# Fitting a nanobody to an acidic helical face of Asl7359

The site on Asl7359, a protein from Nostocaceae, posed a problem of mixed chemistry. Its helices presented hydrophobic side chains among aspartates and glutamates, so a binder had to cover the greasy surface without stranding the neighbouring charges away from water. All structures and changes in binding described here were computed, and none was measured.

Target sequence: MNNTTKNTLSSEMSDEDWFNLGKSDAWAGKPKTPPEQDAQAASMYDLGYAEGEITHSPTQTPKAQQ

Starting nanobody (VHH): QVQLVESGGGLVQPGGSLRLSCAASGITLSRAVMGWYRQAPGKQRELVARSITKSLINYADSVKGRFTISRDNDKSTVYLQMNSLKPEDTAVYYCNIWYIDQSTGREGDSWGQGTQVTVSS

The predicted pose of the binder on its target:
Amino acid sequence: MNNTTKNTLSSEMSDEDWFNLGKSDAWAGKPKTPPEQDAQAASMYDLGYAEGEITHSPTQTPKAQQ
Amino acid sequence: QVQLVESGGGLVQPGGSLRLSCAASGITLSRAVMGWYRQAPGKQRELVARSITKSLINYADSVKGRFTISRDNDKSTVYLQMNSLKPEDTAVYYCNIWYIDQSTGREGDSWGQGTQVTVSS
Repeated sequence: MNNTTKNTLSSEMSDEDWFNLGKSDAWAGKPKTPPEQDAQAASMYDLGYAEGEITHSPTQTPKAQQ
Repeated sequence: QVQLVESGGGLVQPGGSLRLSCAASGITLSRAVMGWYRQAPGKQRELVARSITKSLINYADSVKGRFTISRDNDKSTVYLQMNSLKPEDTAVYYCNIWYIDQSTGREGDSWGQGTQVTVSS
């Protein structure tokens, strides 16, 4: 999900969704890009991203047979 | 300055119950991850329960079904209800808050001083 899409979806996503999106972005190696116009959503995204930086996704190392 | 004060620990018999409280000051709880950790002598501190949001909660497998974390935003307090206590639950329990500092945009991490829980016959 890119930065523009995050800004248009901010009213439709819960705190849980933002936290999980931040974590997913960190696992994918994407730059930290919180939603710009919703301080609550940005805080949840940033905490999720920080969580993703210290954990790893079960699906983050894809290979042809995995 | 974020400050955390735990209370509610004590000595109970196996099968008993305790309710831990963590009073927070200097922070808005709706933008924070609140948690309880514990450390037994000679062991590393381990996660017990963590409330990421009101609906996204993690429990250690060893406490699922027995412990419940909850929040009271009006009182700036986080609780841990501990039921069916076992001797292996004996530890110092610490409250933790993990947050984004509004003035700097950086994450912050604060710990309480701990409260002792002892489960013995």

Numbering runs sequentially along each chain, rather than following an antibody scheme.

In the starting model, the binder's CDR1 used the backbone of Ser30 to hydrogen-bond to target Gln40, while Arg31 lay against target Ser43. In CDR2, Arg50 formed a salt bridge with target Glu51, Ile52 covered target Phe19, and Thr53, Ser55 and Leu56 met target Asp15 and Glu16. Trp98 and Ile100 of CDR3 gathered around target Leu47.

Each trial edited the binder and was compared with the reference, the best design up to that point.

## CDR2 and the acidic side chains

Trial 1 combined Arg50 to Tyr, Thr53 to Asp and Leu56 to Trp, and was predicted to reduce affinity relative to the reference, the starting design. The variant could not be placed reliably on the target. Tyrosine could not reproduce the salt bridge to target Glu51, and the new aspartate risked repulsion from target Asp15, but neither explanation was tested separately.

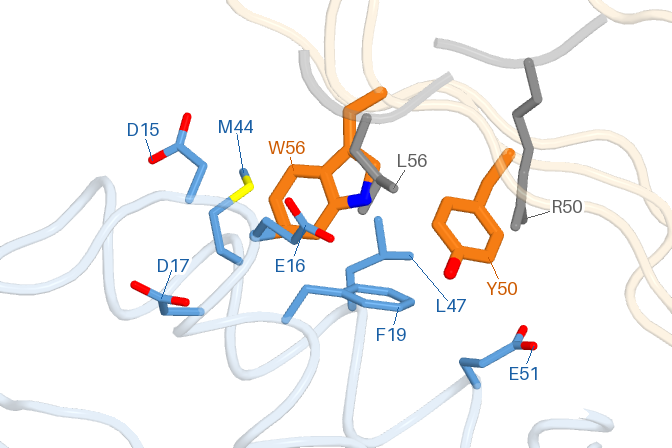
Binder Leu56 to Trp and Arg50 to Tyr near target Glu16, Phe19 and Glu51, with old side chains gray, new ones orange and target residues blue. These views use one predicted model apiece and draw its polar contacts as dashes; the description keeps to bonds found in a majority of the models.

In trial 2, Thr53 to Arg with Trp98 to Lys lowered modelled binding. Threonine had rested on target Asp15, and tryptophan had spanned target Leu47, Ala50 and Glu51. Positive charges might have seemed natural partners for those acids, yet no dependable binding mode emerged to show what either did.

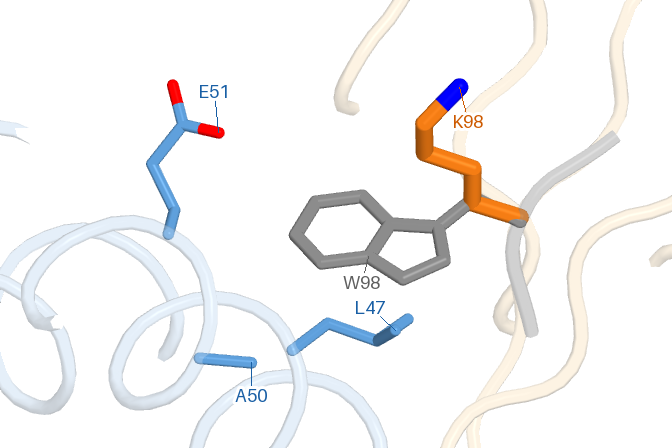
Binder Trp98 to Lys, laid onto the earlier design's pose, beside target Leu47, Ala50 and Glu51.

Trial 3 paired Ser55 to Lys with Leu56 to Arg, and predicted engagement fell below that of the reference. Serine had hydrogen-bonded to target Glu16, and leucine had leaned against it. The variant's placement was again uncertain; perhaps two long, flexible cations fitted this spot less well than the compact originals.

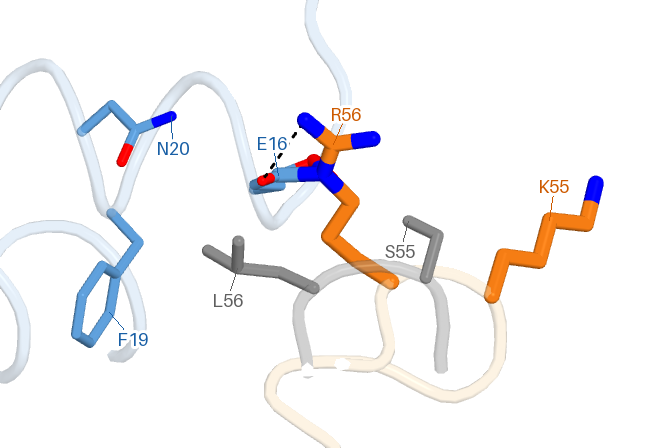
Binder Leu56 to Arg and Ser55 to Lys near target Glu16, Phe19 and Asn20.

## CDR1 and its neighbours around Phe19 and Leu47

The form in trial 4, with Arg31 to Asn and Ser55 to His, performed on a par with the reference in the prediction. Position 31 exchanged packing against target Ser43 for a hydrogen bond to target Gln40, while position 55 gave up its hydrogen bond to target Glu16 and simply rested against it. Either the exchanges cancelled or both positions were tolerant. Neither edit was kept.

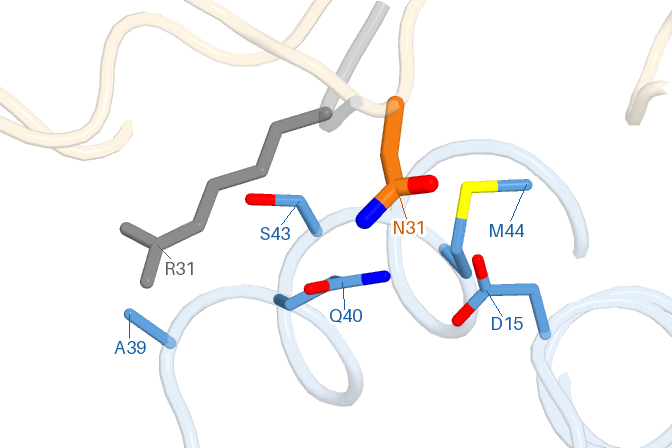
Binder Arg31 to Asn near target Ala39, Gln40 and Ser43.

The trial 5 variant, carrying Arg31 to Gly, Val33 to Tyr and Trp98 to Phe, was a worse predicted binder than the reference. It had no trustworthy pose. Glycine removed the side chain that had met target Ser43, phenylalanine offered less surface to target Leu47, and tyrosine may have crowded the space where valine had grazed target Phe19 and Leu47. Any of these could have contributed.

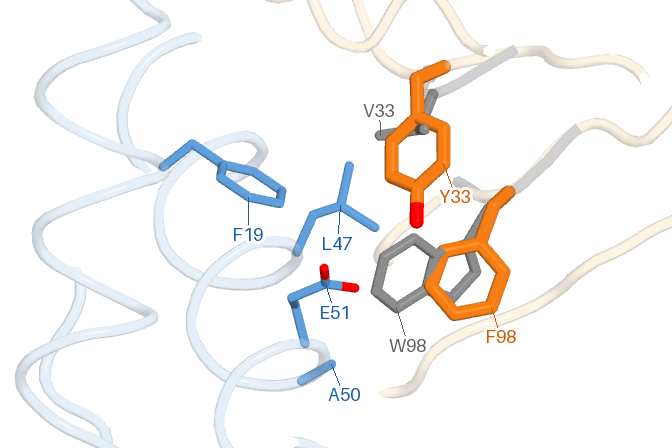
Binder Trp98 to Phe and Val33 to Tyr, laid onto the earlier design's pose, near target Phe19, Leu47, Ala50 and Glu51.

Trial 6, Val33 to Ile alone, was expected to preserve affinity. The extra carbon turned glancing contact with target Phe19 and Leu47 into proper packing. That was a sensible hydrophobic match, but it brought no clear gain, and the starting design remained the reference.

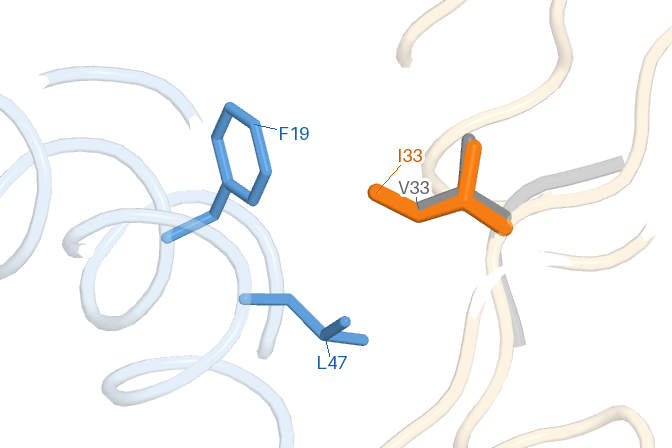
Binder Val33 to Ile beside target Phe19 and Leu47.

In trial 7, Thr28 to Ile, Ala32 to Ser and Leu56 to Met together boosted computed binding, and all were carried forward. Position 28 made no persistent contact before or after, and position 32 merely shifted a light touch from target Met44 to Leu47. Methionine kept leucine's contact with target Glu16 and also reached Phe19. A flexible thioether suits an aromatic ring, which made Met56 a plausible contributor, although it was not isolated.

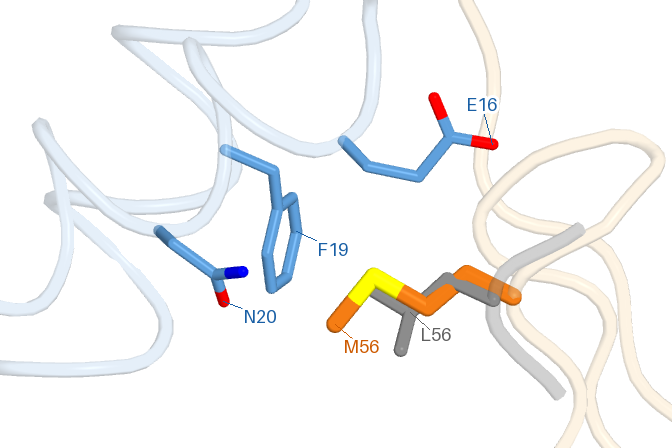
Binder Leu56 to Met near target Glu16, Phe19 and Asn20.

## CDR3 along the Asp46 to Glu51 stretch

Trial 8 joined Tyr99 to Asn with Ile100 to Leu, and predicted engagement dropped far below that of the reference. Tyrosine had only brushed target Leu47, whereas isoleucine had packed against both Asp46 and Leu47. No convincing complex was obtained. The fit may have depended on isoleucine's branching close to the backbone, or the loop may have needed a ring at 99 to hold its shape.

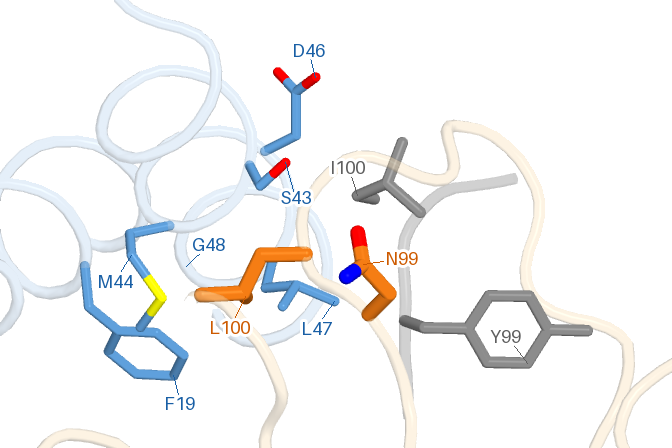
Binder Ile100 to Leu and Tyr99 to Asn, laid onto the earlier design's pose, near target Ser43, Asp46 and Leu47.

In trial 9, the form with Val33 to Ile and Trp98 to Arg outperformed the reference in the model, and replaced it. Isoleucine again packed against target Phe19 and Leu47. Arginine traded tryptophan's broad coverage of target Leu47, Ala50 and Glu51 for a salt bridge to Glu51. The neutral result for Ile33 in trial 6 pointed towards arginine or the combination, though the background had since changed. Lysine here had accompanied a loss in trial 2, so charge alone was no guarantee.

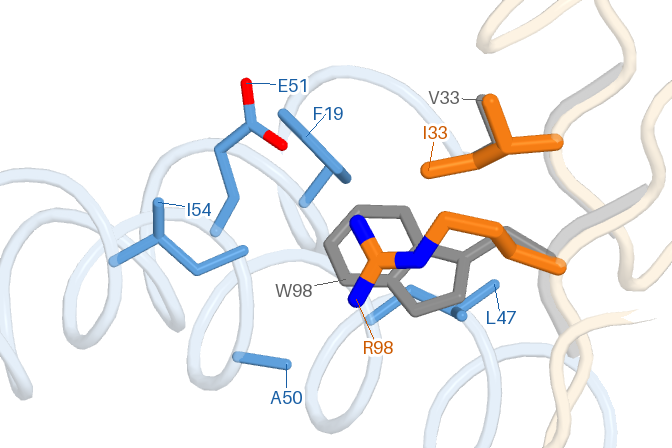
Binder Trp98 to Arg and Val33 to Ile near target Phe19, Leu47 and Glu51.

The trial 10 variant, Glu107 to Ala, was a better predicted binder and became the reference. Both side chains only skimmed target Ala50, and the salt bridge between binder Arg98 and target Glu51 actually disappeared, so the contacts did not explain the gain. Removing a carboxylate near target Asp46 may have relieved repulsion.

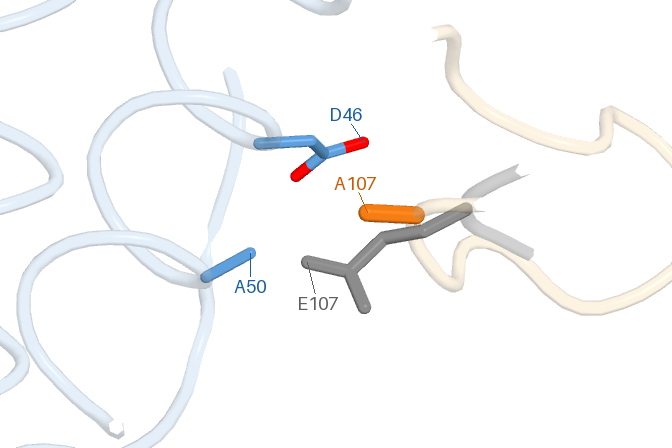
Binder Glu107 to Ala near target Asp46 and Ala50.

Trial 11, Ser103 to Arg, was predicted to leave affinity about the same and was not kept. Neither residue held a contact with the target. A positive charge this far out in CDR3 apparently gained little from the acidic surface.

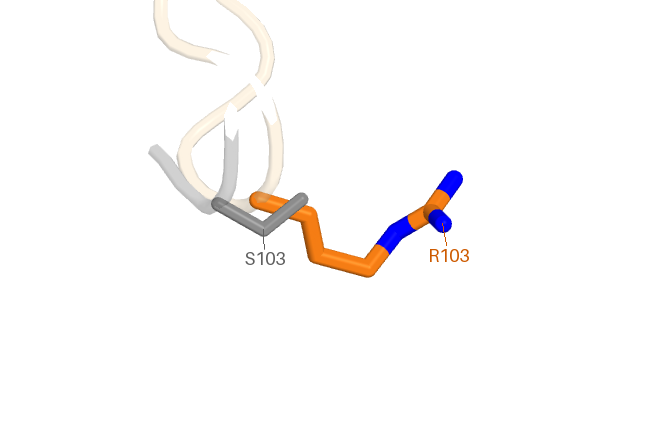
Binder Ser103 to Arg, with no target residue close enough to be drawn.

## The hydrophobic centre and its polar rim

In trial 12, Ile33 to Met, Arg50 to His and Gly105 to Asp reduced modelled binding. Methionine still packed against target Phe19 and Leu47, and position 105 retained its backbone hydrogen bond to target Lys32. Histidine, shorter than arginine and mostly neutral, lost the salt bridge to target Glu51. A hydrogen bond that binder Arg31 had by then formed with target Gln40 also vanished. The missing salt bridge was the likeliest cause, consistent with trial 1, although both trials included other edits.

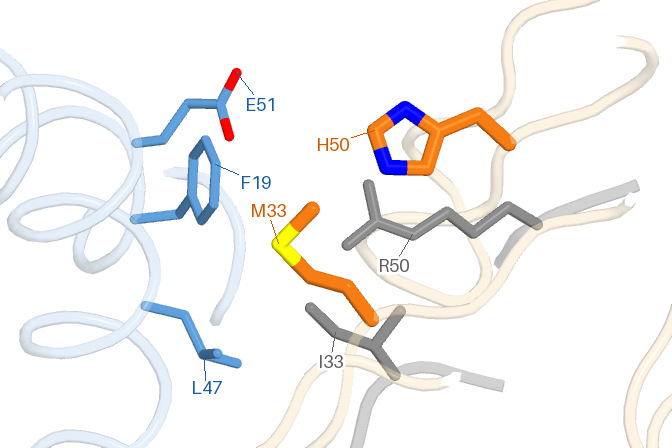
Binder Ile33 to Met and Arg50 to His near target Phe19, Leu47 and Glu51.

Trial 13 brought together Ser30 to Asn, Ile52 to Val and Ala107 to Ile, and computed engagement was weaker than for the reference. Asparagine kept the backbone hydrogen bond to target Gln40 but lost the one from serine's side chain. Valine still met target Phe19, with less surface to offer. Ile107 gained packing against target Leu47 and Ala50, but binder Ile100 shifted from target Asp46 to Ser43, and binder Gly105 lost its bond to target Lys32. The added bulk may have displaced CDR3.

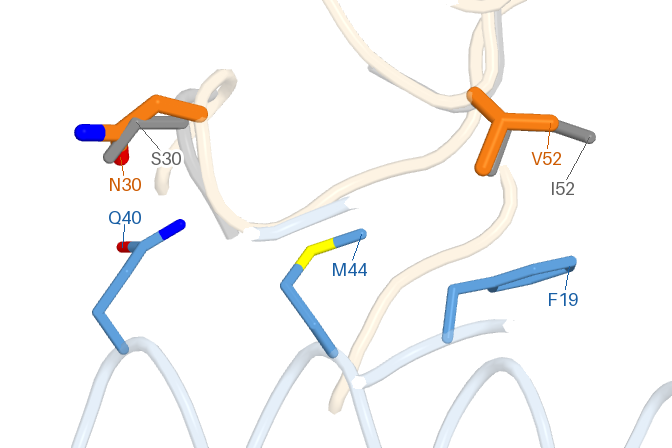
Binder Ser30 to Asn and Ile52 to Val near target Phe19, Gln40 and Met44.

The trial 14 form, with Met56 to Leu and Arg98 to Tyr, performed far worse than the reference in the prediction. Leucine retained target Glu16 but no longer reached Phe19. Tyrosine packed against target Leu47, where arginine had only grazed Leu47 and Ala50, and binder Arg31 lost its hydrogen bond to target Gln40. The result fitted a role for Met56 seen in trial 7, but arginine's charge near the acids may also have mattered without a steady salt bridge.

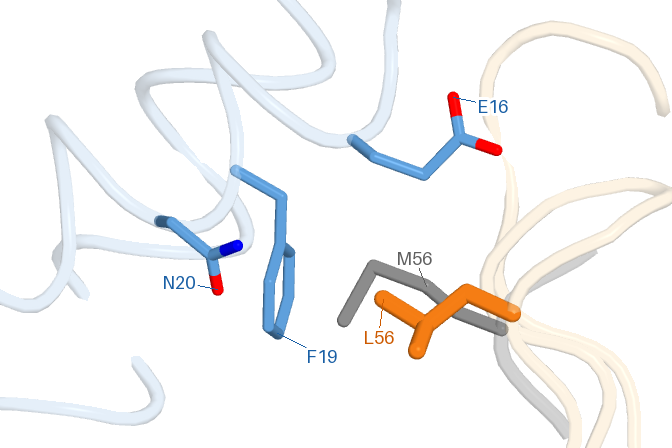
Binder Met56 to Leu near target Glu16, Phe19 and Asn20.

## Positions at the margins of the interface

The trial 15 variant, Gln102 to Glu, was predicted to be as good a binder as the reference, which stayed in place. Neither side chain engaged the target consistently. The hydrogen bond from binder Arg31 to target Gln40 was lost here too, suggesting that it counted for little in the declines of trials 12 and 14.

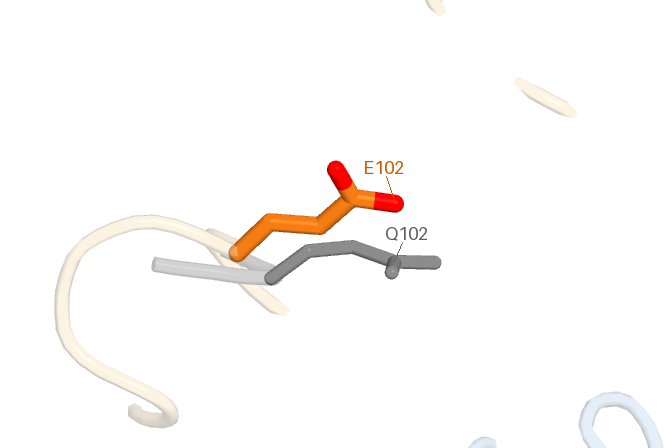
Binder Gln102 to Glu, with no target residue close enough to be drawn.

Trial 16, Met34 to Val with Tyr99 to His, was predicted to enhance affinity, and both edits were kept. Position 34 had no lasting target contact in either form, histidine brushed target Leu47 as tyrosine had, and binder Arg31 again lost its bond to target Gln40. The contacts offered no explanation; an indirect effect on loop support was possible.

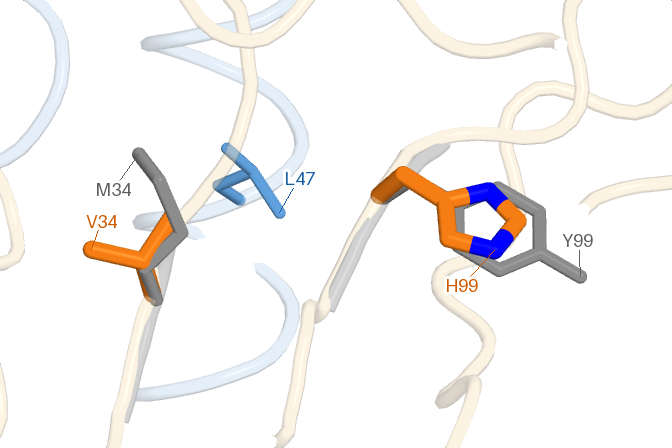
Binder Tyr99 to His and Met34 to Val, with target Leu47.

## The interface as a whole

The design from trial 16 was the best overall, with a confidently modelled interface and far better predicted binding than the start. It carried Thr28 to Ile, Ala32 to Ser, Val33 to Ile, Met34 to Val, Leu56 to Met, Trp98 to Arg, Tyr99 to His and Glu107 to Ala.

Final nanobody: QVQLVESGGGLVQPGGSLRLSCAASGIILSRSIVGWYRQAPGKQRELVARSITKSMINYADSVKGRFTISRDNDKSTVYLQMNSLKPEDTAVYYCNIRHIDQSTGRAGDSWGQGTQVTVSS

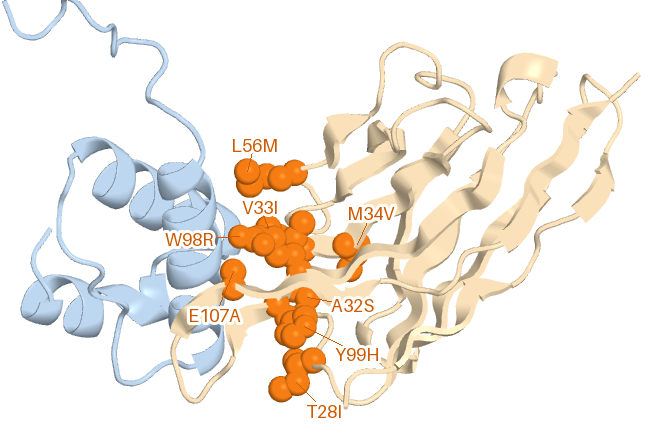
The whole final complex, with the target pale blue, the binder pale orange and side chains that differ from the start as orange spheres.

The predictions favored aliphatic or methionine side chains over target Phe19 and Leu47, supplied by binder Ile33, Ile52, Met56 and Ile100. Around that centre, they favored Arg50 paired with target Glu51, a small hydroxyl at Ser30 for target Gln40, and the Gly105 backbone within reach of target Lys32. Binder Arg31 lay along target Ala39, Gln40 and Ser43, while compact, polar Thr53 and Ser55 met target Asp15 and Glu16. In CDR3, the preferred combination was arginine at 98, a ring at 99 and a small, uncharged residue at 107.

The changes to avoid, mostly inferred from combined edits, were replacing Arg50 or Ile100, putting tyrosine at 33 or 98, adding bulk at 107, and placing charges at 53, 55 or 56. Charge edits at the outlying positions 102 and 103 made little predicted difference. What the predictions favored was close hydrophobic fit, with positive charge placed selectively near target Glu51.